Scientist: The target is a Sel1 repeat family protein from Thauera.

Target sequence: MALQARFKLEDDDLDCVRAADEGDIEAQCDLGLLLLSHGMETEACGWFQKAARHFHPEAMQWLGRCMISGWGTAPDREAGITWLRRAAARGHATAGHMVAWIDTHPGPAPEGAELEAVLDGIEQKVILGALRETAE

Starting minibinder: MSVEDVKPLRELIAKLRERGHDELAEELEPFLREYKEGKVSRSRYYQVKWNVKRFIRSEEEAAA

In silico complex, binder last:
């Protein structure tokens, strides 16, 4: 609906939208990522929330990132970190690395661009690992 | 334009090469091929695309 008015969707993207609208939790998380990549941060956050309510670990991690970074929602670092901890508790590797960094760094809660830069770096390391692990 | 806003990973790979990131671009080429072959989940594809886009944007902001 409104998504098609904002940007053109590929056929694979249309399948994602349909599945997410029908309640497919994996597709809801995927749709959040698609929307985020197109700058539709408020809509992305909403879809991550839907999937995270059903304890989808990837969506929990992304909702946490949205809250820490203020993507589509008012920044709330404590709530965002709580969501990262929940994702880590369910075995999400990227969230686990983020939480480990947060827990081992001294001083008051990490602030601003420094936290975002660290989390971006952790995500980039996971991307390289994911590329190397996409073997059959 | 909406078509220009829907950038395939192929275009991001080209941008990485233009910025001197040939090694990462070379790692992404077989990944893109595997996605087209149905060997990579949609979730992983979108995640990789987002992180590559964010990496490029981060460099553009640091150069400003």
């Amino acid at each position: 609906m409104a998504l098609q008015a904002r940007f053109k969707l590929e056929d694979d993207d249309l399948d994602c939208v349909r599945a997410a609208d029908e309640g497919d939790i994996e597709a809801q998380c995927d749709l959040g990522l698609l929307l985020l990549s197109h700058g539709m941060e408020t809509e992305a956050c909403g879809w991550f929330q839907k999937a995270a309510r059903h304890f989808h670990p990837e969506a929990m991690q992304w909702l946490g990132r949205c809250m820490i970074s203020g993507w589509g929602t008012a920044p709330d670092r404590e709530a965002g970190i709580t969501w990262l901890r929940r994702a880590a508790a369910r075995g999400h590797a990227t969230a686990g690395h983020m939480v480990a960094w947060i827990d081992t760094h001294p001083g008051p809660a990490p602030e601003g661009a420094e936290l975002e830069a660290v989390l971006d770096g952790i995500e980039q390391k996971v991307i390289l690992g994911a590329l190397r692990e996409t073997a059959e | 334009m909406s078509v220009e806003d829907v950038k395939p990973l192929r275009e991001l790979i080209a941008k990485l090469r233009e910025r001197g990131h040939d090694e990462l671009a070379e790692e992404l080429e077989p990944f893109l091929r595997e996605y087209k072959e149905g060997k990579v989940s949609r979730s992983r594809y979108y995640q990789v695309k987002w992180n590559v886009k964010r990496f490029i944007r981060s460099e553009e902001e640091a150069a400003a």

Colleague: Nothing here is measured; structures and outcomes alike come from computational prediction.

Scientist: The first variant changes the binder's aspartate 5 to glutamate and arginine 42 to lysine. Asp5 grazes the target's His38; Arg42 contacts its Cys16 and forms a salt bridge with its Asp30. Is predicted binding stronger or weaker?

Colleague: Weaker, with no reliable pose. Both charges are preserved, so side-chain shape or reach may matter.

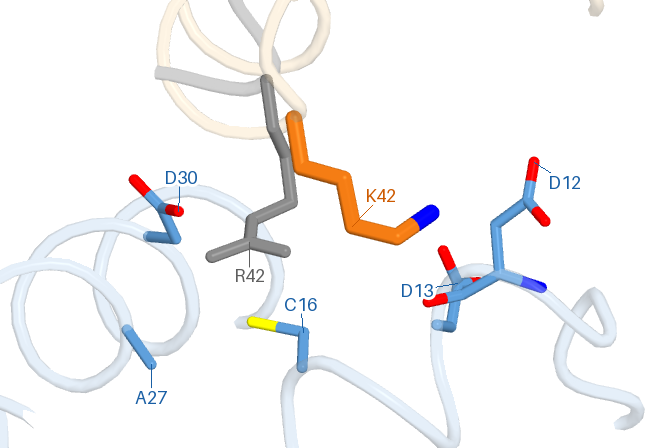
Arginine 42 to lysine near target Cys16 and Asp30, with the old side chain gray, the new orange and target residues blue. Throughout, dashed lines are the polar contacts of just the one model drawn; the text goes by what most predictions agree on, which may be fewer bonds.

Scientist: Try tyrosine 46 to arginine, asparagine 51 to histidine and phenylalanine 55 to tyrosine. On the target, Tyr46 hydrogen-bonds to Asp13 and lies against Asp30, Leu33 and Leu34; Asn51 meets Ile127, and Phe55 brushes Gln124. What happens to predicted affinity?

Colleague: It falls, and the placement is uncertain. Arginine may cover those leucines less well than a ring.

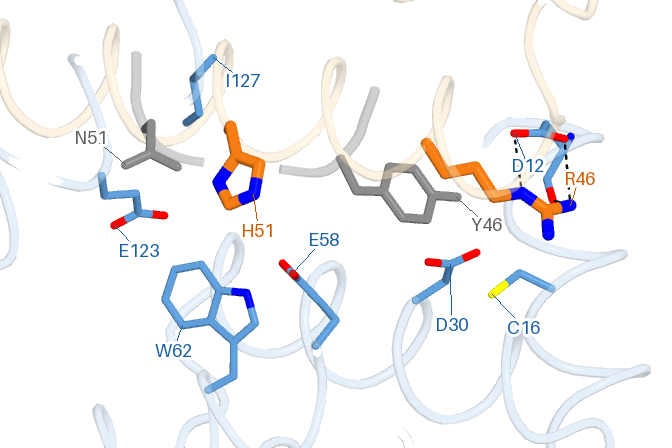
Tyrosine 46 to arginine and asparagine 51 to histidine, with target Asp30 and Ile127.

Scientist: Take phenylalanine 31 to isoleucine and arginine 42 to alanine. Phe31 rests on target Leu131 and Thr134, and Arg42 pairs with target Asp30. Is this a predicted improvement?

Colleague: No, a large step backward, without a dependable pose. Alanine cannot form the salt bridge, though the lost ring could also matter.

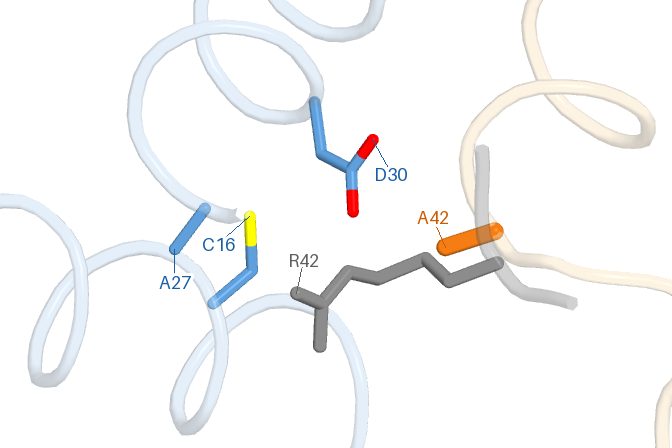
Arginine 42 to alanine, with target Cys16 and Asp30.

Scientist: Arg44 hydrogen-bonds to the backbone of target Ala130, and Tyr46 to target Asp13. True or false: arginine 44 to lysine with tyrosine 46 to leucine favors predicted binding.

Colleague: False; it disfavors it, and docking is uncertain. Leucine has no hydroxyl to offer, which may contribute.

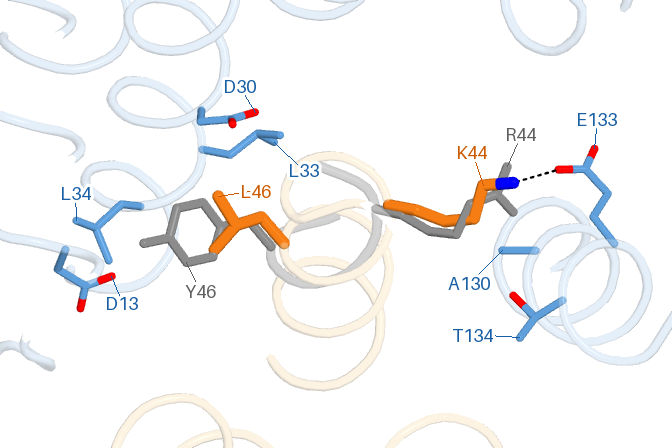
Tyrosine 46 to leucine and arginine 44 to lysine, with target Asp13 and Ala130.

Scientist: Asp5 skims target His38, and Gln47 hydrogen-bonds to target Glu58. Claim: aspartate 5 to asparagine with glutamine 47 to histidine is predicted to bind better. Agree?

Colleague: Disagree; it comes out worse. With no trustworthy pose, contacts cannot say why.

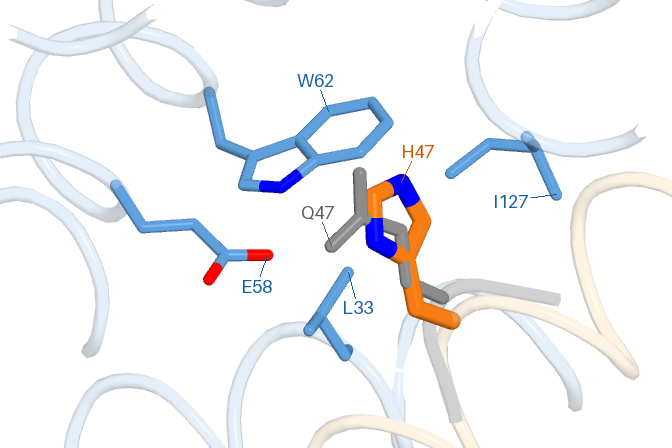
Glutamine 47 to histidine, with target Glu58 and Trp62.

Scientist: Tyr46 covers target Leu33 and Leu34, Val48 grazes target Ile127, and Trp50 sits against target Leu36, Ser37, Trp62 and Trp71. With tyrosine 46 to serine, valine 48 to methionine and tryptophan 50 to valine, does predicted binding go down?

Colleague: Yes, sharply, and no clear pose emerges. Shrinking two aromatics probably leaves hydrophobic target surface uncovered.

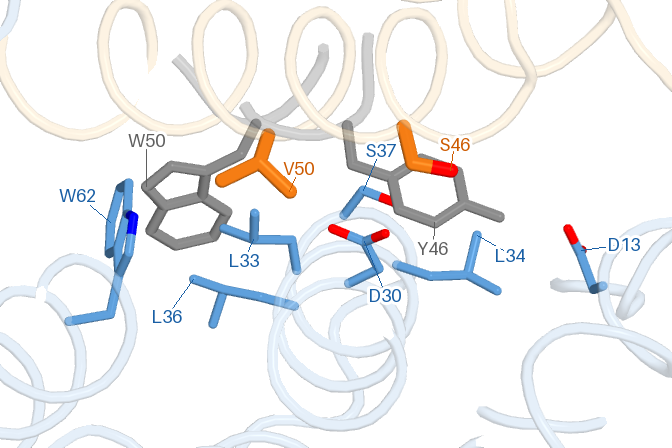
Tryptophan 50 to valine and tyrosine 46 to serine, with target Leu33, Leu36 and Trp62.

Scientist: Next come valine 3 to proline, serine 43 to glycine and tyrosine 46 to phenylalanine. Val3 has no lasting contact; Ser43 and Tyr46 hydrogen-bond to target Asp30 and Asp13, respectively. Stronger or weaker in the prediction?

Colleague: Weaker, with the pose unresolved. Two hydroxyls disappear, and glycine may loosen the helix.

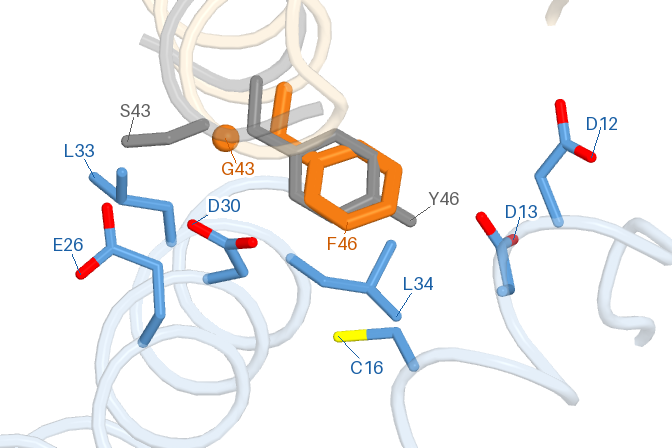
Tyrosine 46 to phenylalanine and serine 43 to glycine, with target Asp13 and Asp30.

Scientist: What do asparagine 51 to valine and phenylalanine 55 to leucine do to predicted affinity? The old residues touch target Ile127 and, lightly, Gln124.

Colleague: They raise it, and both carry forward. Val51 nestles against target Glu123, Gln124, Ile127 and Leu128, while Leu55 only brushes Gln124. A small hydrophobic residue plausibly suits that patch, although neither edit is tested alone.

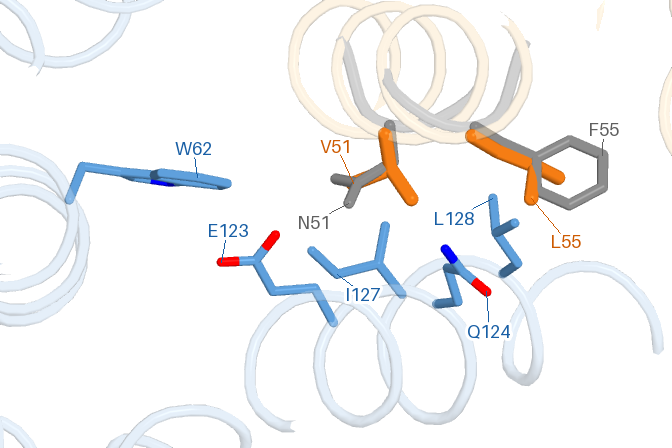
Asparagine 51 to valine and phenylalanine 55 to leucine, with target Gln124, Ile127 and Leu128.

Scientist: Consider phenylalanine 31 to threonine, glutamate 34 to tyrosine and tyrosine 46 to arginine. Phe31 contacts target Leu131, Glu34 nothing consistently, and Tyr46 the patch around target Asp30. Is that predicted to beat the best design so far?

Colleague: No, it is a step backward. Arg46 forms salt bridges with target Asp13 and Asp30, and Tyr34 reaches target Leu131. But the binder shifts, Thr31 hardly reaches Leu131, and the binder's Leu28 loses it. The lost packing may outweigh the new charge pairs.

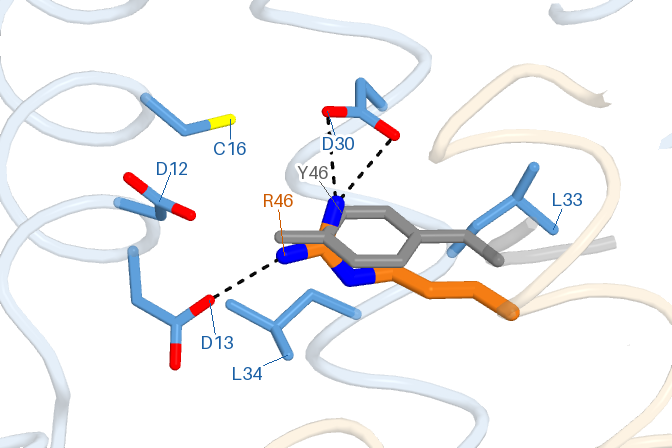
Tyrosine 46 to arginine, with target Asp13 and Asp30.

Scientist: Tyr46 bonds to target Asp13, and Gln47 to target Glu58. True or false: tyrosine 46 to aspartate with glutamine 47 to methionine helps predicted binding.

Colleague: False; it hurts. Met47 contacts target Leu33, Glu58 and Trp62, but the pose moves and Asp46 makes no bond to Asp13. The target's nearby aspartates probably repel it.

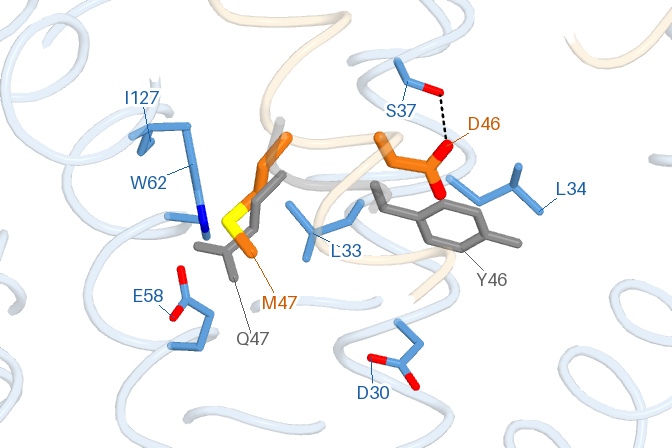
Tyrosine 46 to aspartate and glutamine 47 to methionine, with target Asp30, Leu33 and Trp62.

Scientist: Glu4 hydrogen-bonds through its backbone to target His38; Lys49 has no stable partner. Claim: glutamate 4 to arginine with lysine 49 to histidine improves predicted binding.

Colleague: Disagree; it is about equal, so neither is kept. Arg4 grazes target Asp12 and His49 meets target Ser37. The binder's Arg42 swaps its salt bridge from Asp30 to Asp12, so gains and losses may cancel.

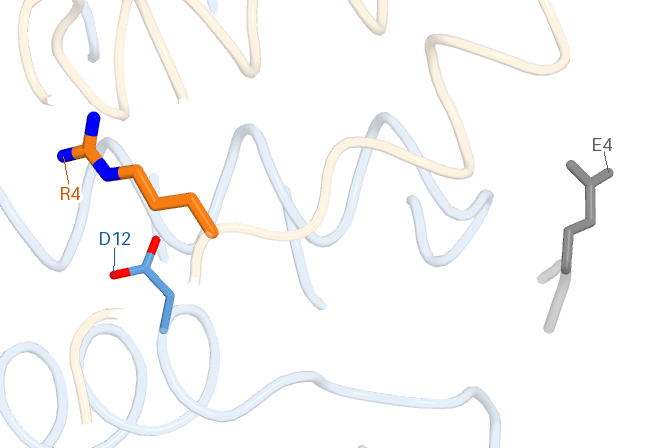
Glutamate 4 to arginine near target Asp12, with the old binder overlaid on the new pose.

Scientist: Met1 skims target Gly39, and Val3 skims target Phe7, His38 and Met40. With methionine 1 to phenylalanine and valine 3 to phenylalanine, does predicted binding drop?

Colleague: No, it holds steady, and the edits are left behind. Phe3 leans on target Arg6 and Phe7, while Phe1 finds no regular partner. This loop may be too mobile to contribute much.

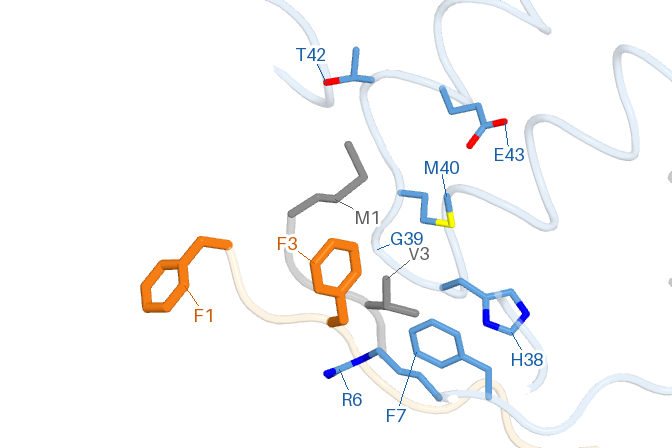
Valine 3 and methionine 1 each changed to phenylalanine, with target Arg6 and Phe7.

Scientist: Now glutamate 4 to arginine, tryptophan 50 to phenylalanine and valine 51 to threonine. On the target, Glu4 touches His38, Trp50 the Trp62 patch, and Val51 the Ile127 patch. Is predicted binding stronger or weaker?

Colleague: Neither, so nothing carries forward. Arg4 brushes target Asp12. Phe50 adds target Leu33, while the more polar Thr51 loses target Glu123 and Ile127, perhaps offsetting that.

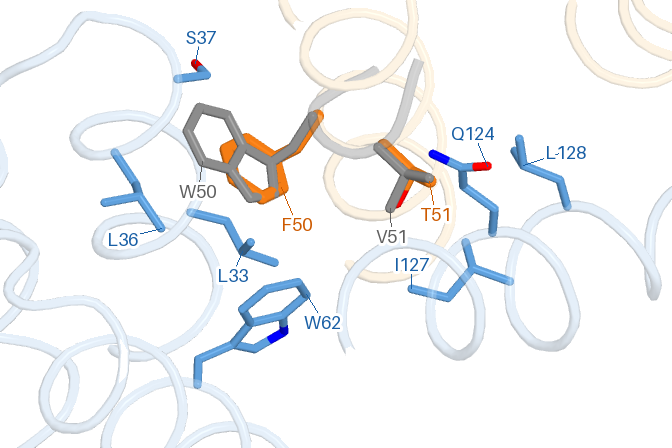
Tryptophan 50 to phenylalanine and valine 51 to threonine, with target Leu33, Trp62 and Ile127.

Scientist: Leu24 contacts target Leu128, Ser43 bonds to target Glu26 and Asp30, and Tyr46 to target Asp13. How do leucine 24 to phenylalanine, serine 43 to glutamate and tyrosine 46 to histidine affect predicted affinity?

Colleague: They lower it greatly, leaving no credible pose. Glutamate beside two target acids is a likely contributor.

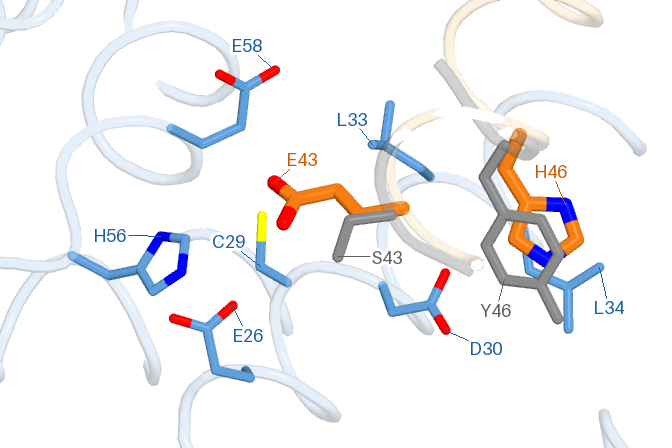
Tyrosine 46 to histidine and serine 43 to glutamate, with target Glu26 and Asp30.

Scientist: Combine glutamate 4 to arginine, tryptophan 50 to phenylalanine and lysine 53 to glutamine. Glu4 and Trp50 sit as before, and Lys53 just reaches target Ser37. Is this a predicted improvement on the best design so far?

Colleague: Yes, and all three stay. Gln53 hydrogen-bonds to Ser37's backbone, Phe50 adds target Leu33, and Arg4 grazes target Asp12, although the binder's Arg42 loses its Asp30 salt bridge. The edits at 4 and 50 only broke even alongside Thr51, so Gln53, keeping Val51, or both may make the difference.

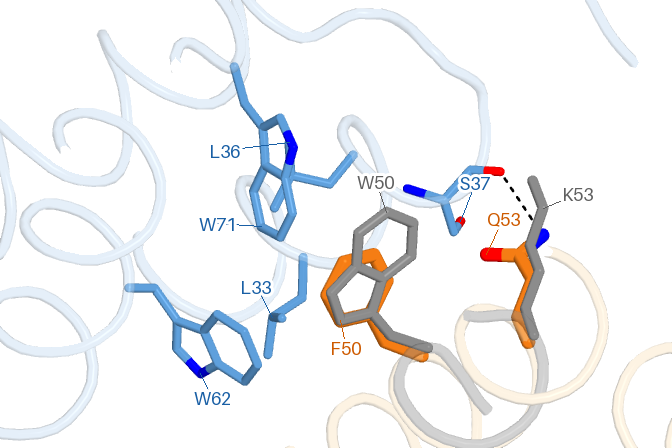
Tryptophan 50 to phenylalanine and lysine 53 to glutamine, with target Leu33, Ser37 and Trp62.

Scientist: Val51 fits the target's Ile127 patch, and Gln53 bonds to its Ser37. True or false: valine 51 to phenylalanine with glutamine 53 to arginine favors predicted binding.

Colleague: False; it disfavors it. Phe51 loses target Glu123 and Leu128, and Arg53 touches Ser37 without the hydrogen bond. The ring may be too bulky there.

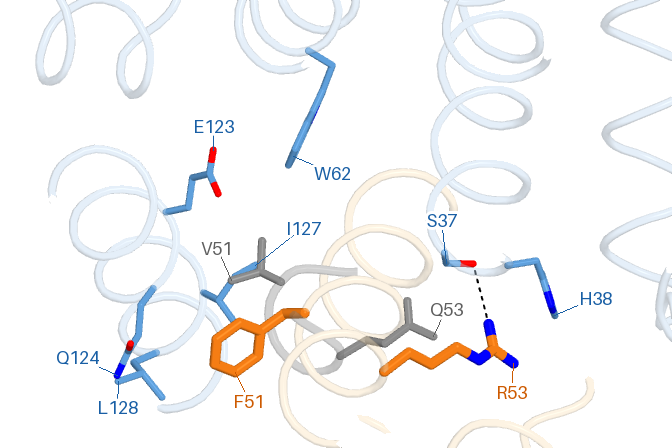
Valine 51 to phenylalanine and glutamine 53 to arginine, with target Ser37, Ile127 and Leu128.

Scientist: Glu27 contacts target Leu131 and pairs with target Arg132; Arg44 bonds to the backbone of target Ile127. Claim: glutamate 27 to phenylalanine with arginine 44 to glutamine is predicted to bind better.

Colleague: Disagree; it is about level and is not adopted. Phe27 keeps both neighbors without the salt bridge, and Gln44 loses steady contact. Those polar links seem dispensable, or new hydrogen bonds from the binder's Gln47 compensate.

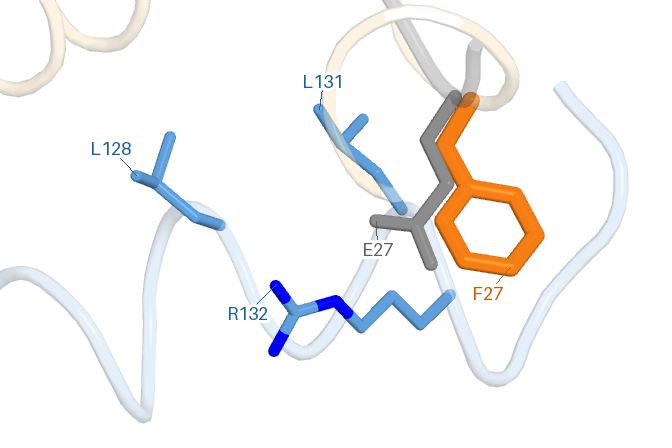
Glutamate 27 to phenylalanine, with target Leu131 and Arg132.

Scientist: Gln47 rests on target Glu58, and Lys49 brushes target Leu34 and Ser37. With glutamine 47 to leucine and lysine 49 to arginine, does predicted binding go down?

Colleague: No, it goes up, and both are kept. Leu47 spans target Leu33, Glu58, Trp62 and Ile127, while Arg49 remains peripheral. Filling that largely hydrophobic spot is the likelier cause, though the edits come together.

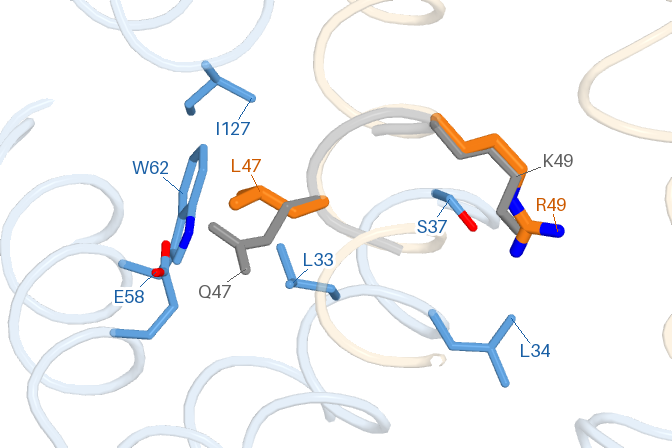
Glutamine 47 to leucine and lysine 49 to arginine, with target Leu33, Trp62 and Ile127.

Scientist: Take leucine 28 to histidine, phenylalanine 50 to methionine and leucine 55 to isoleucine. These contact target Leu131, the Trp62 patch and Gln124, respectively. Is predicted binding stronger or weaker?

Colleague: Weaker. Met50 and Ile55 keep the same neighbors, but His28 scarcely reaches Leu131, and the binder's Val48 loses it. Poorer cover of that leucine may be responsible.

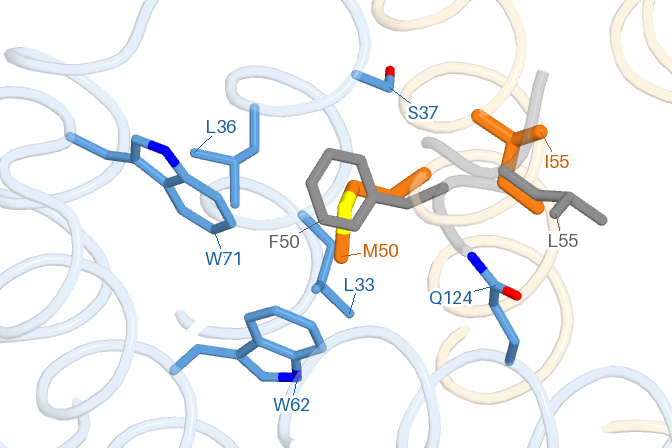
Phenylalanine 50 to methionine and leucine 55 to isoleucine, with target Trp62 and Gln124.

Scientist: Which design comes out best overall?

Colleague: The one carrying Arg4, Leu47, Arg49, Phe50, Val51, Gln53 and Leu55. It is predicted to bind far better than the start, with a confidently modelled interface.

Final sequence: MSVRDVKPLRELIAKLRERGHDELAEELEPFLREYKEGKVSRSRYYLVRFVVQRLIRSEEEAAA

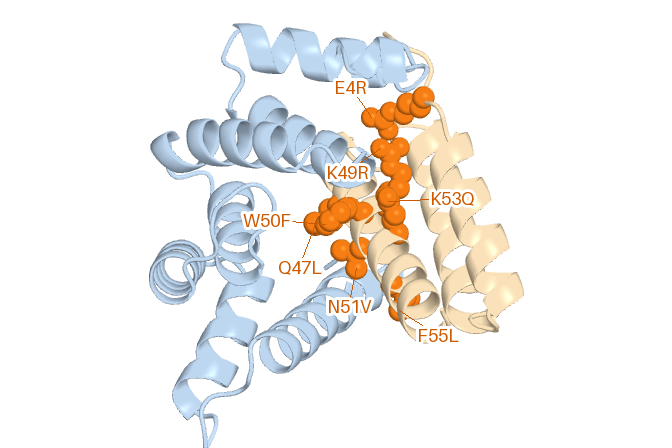
The final complex, with the target pale blue, the binder pale orange and side chains that differ from the start as orange spheres.

Scientist: What does this target want from a binder?

Colleague: The predictions favor a hydrophobic center on the binder's third helix: leucine at 47 and an aromatic at 50 against target Leu33 and Trp62, and compact valine at 51 against Ile127 and Leu128. The binder's Leu28 and Phe31 cover target Leu131.

Around that, they favor hydrogen-bond donors: Arg42, Ser43 and Tyr46 facing the target's acidic Asp13, Glu26 and Asp30, and Gln53 at the backbone of its Ser37. Every variant replacing Tyr46 fares worse, though always with other edits present. The predictions argue against acids at 43 or 46, small residues at 46 and 50, bulk at 51, and polar residues at 28 or 31.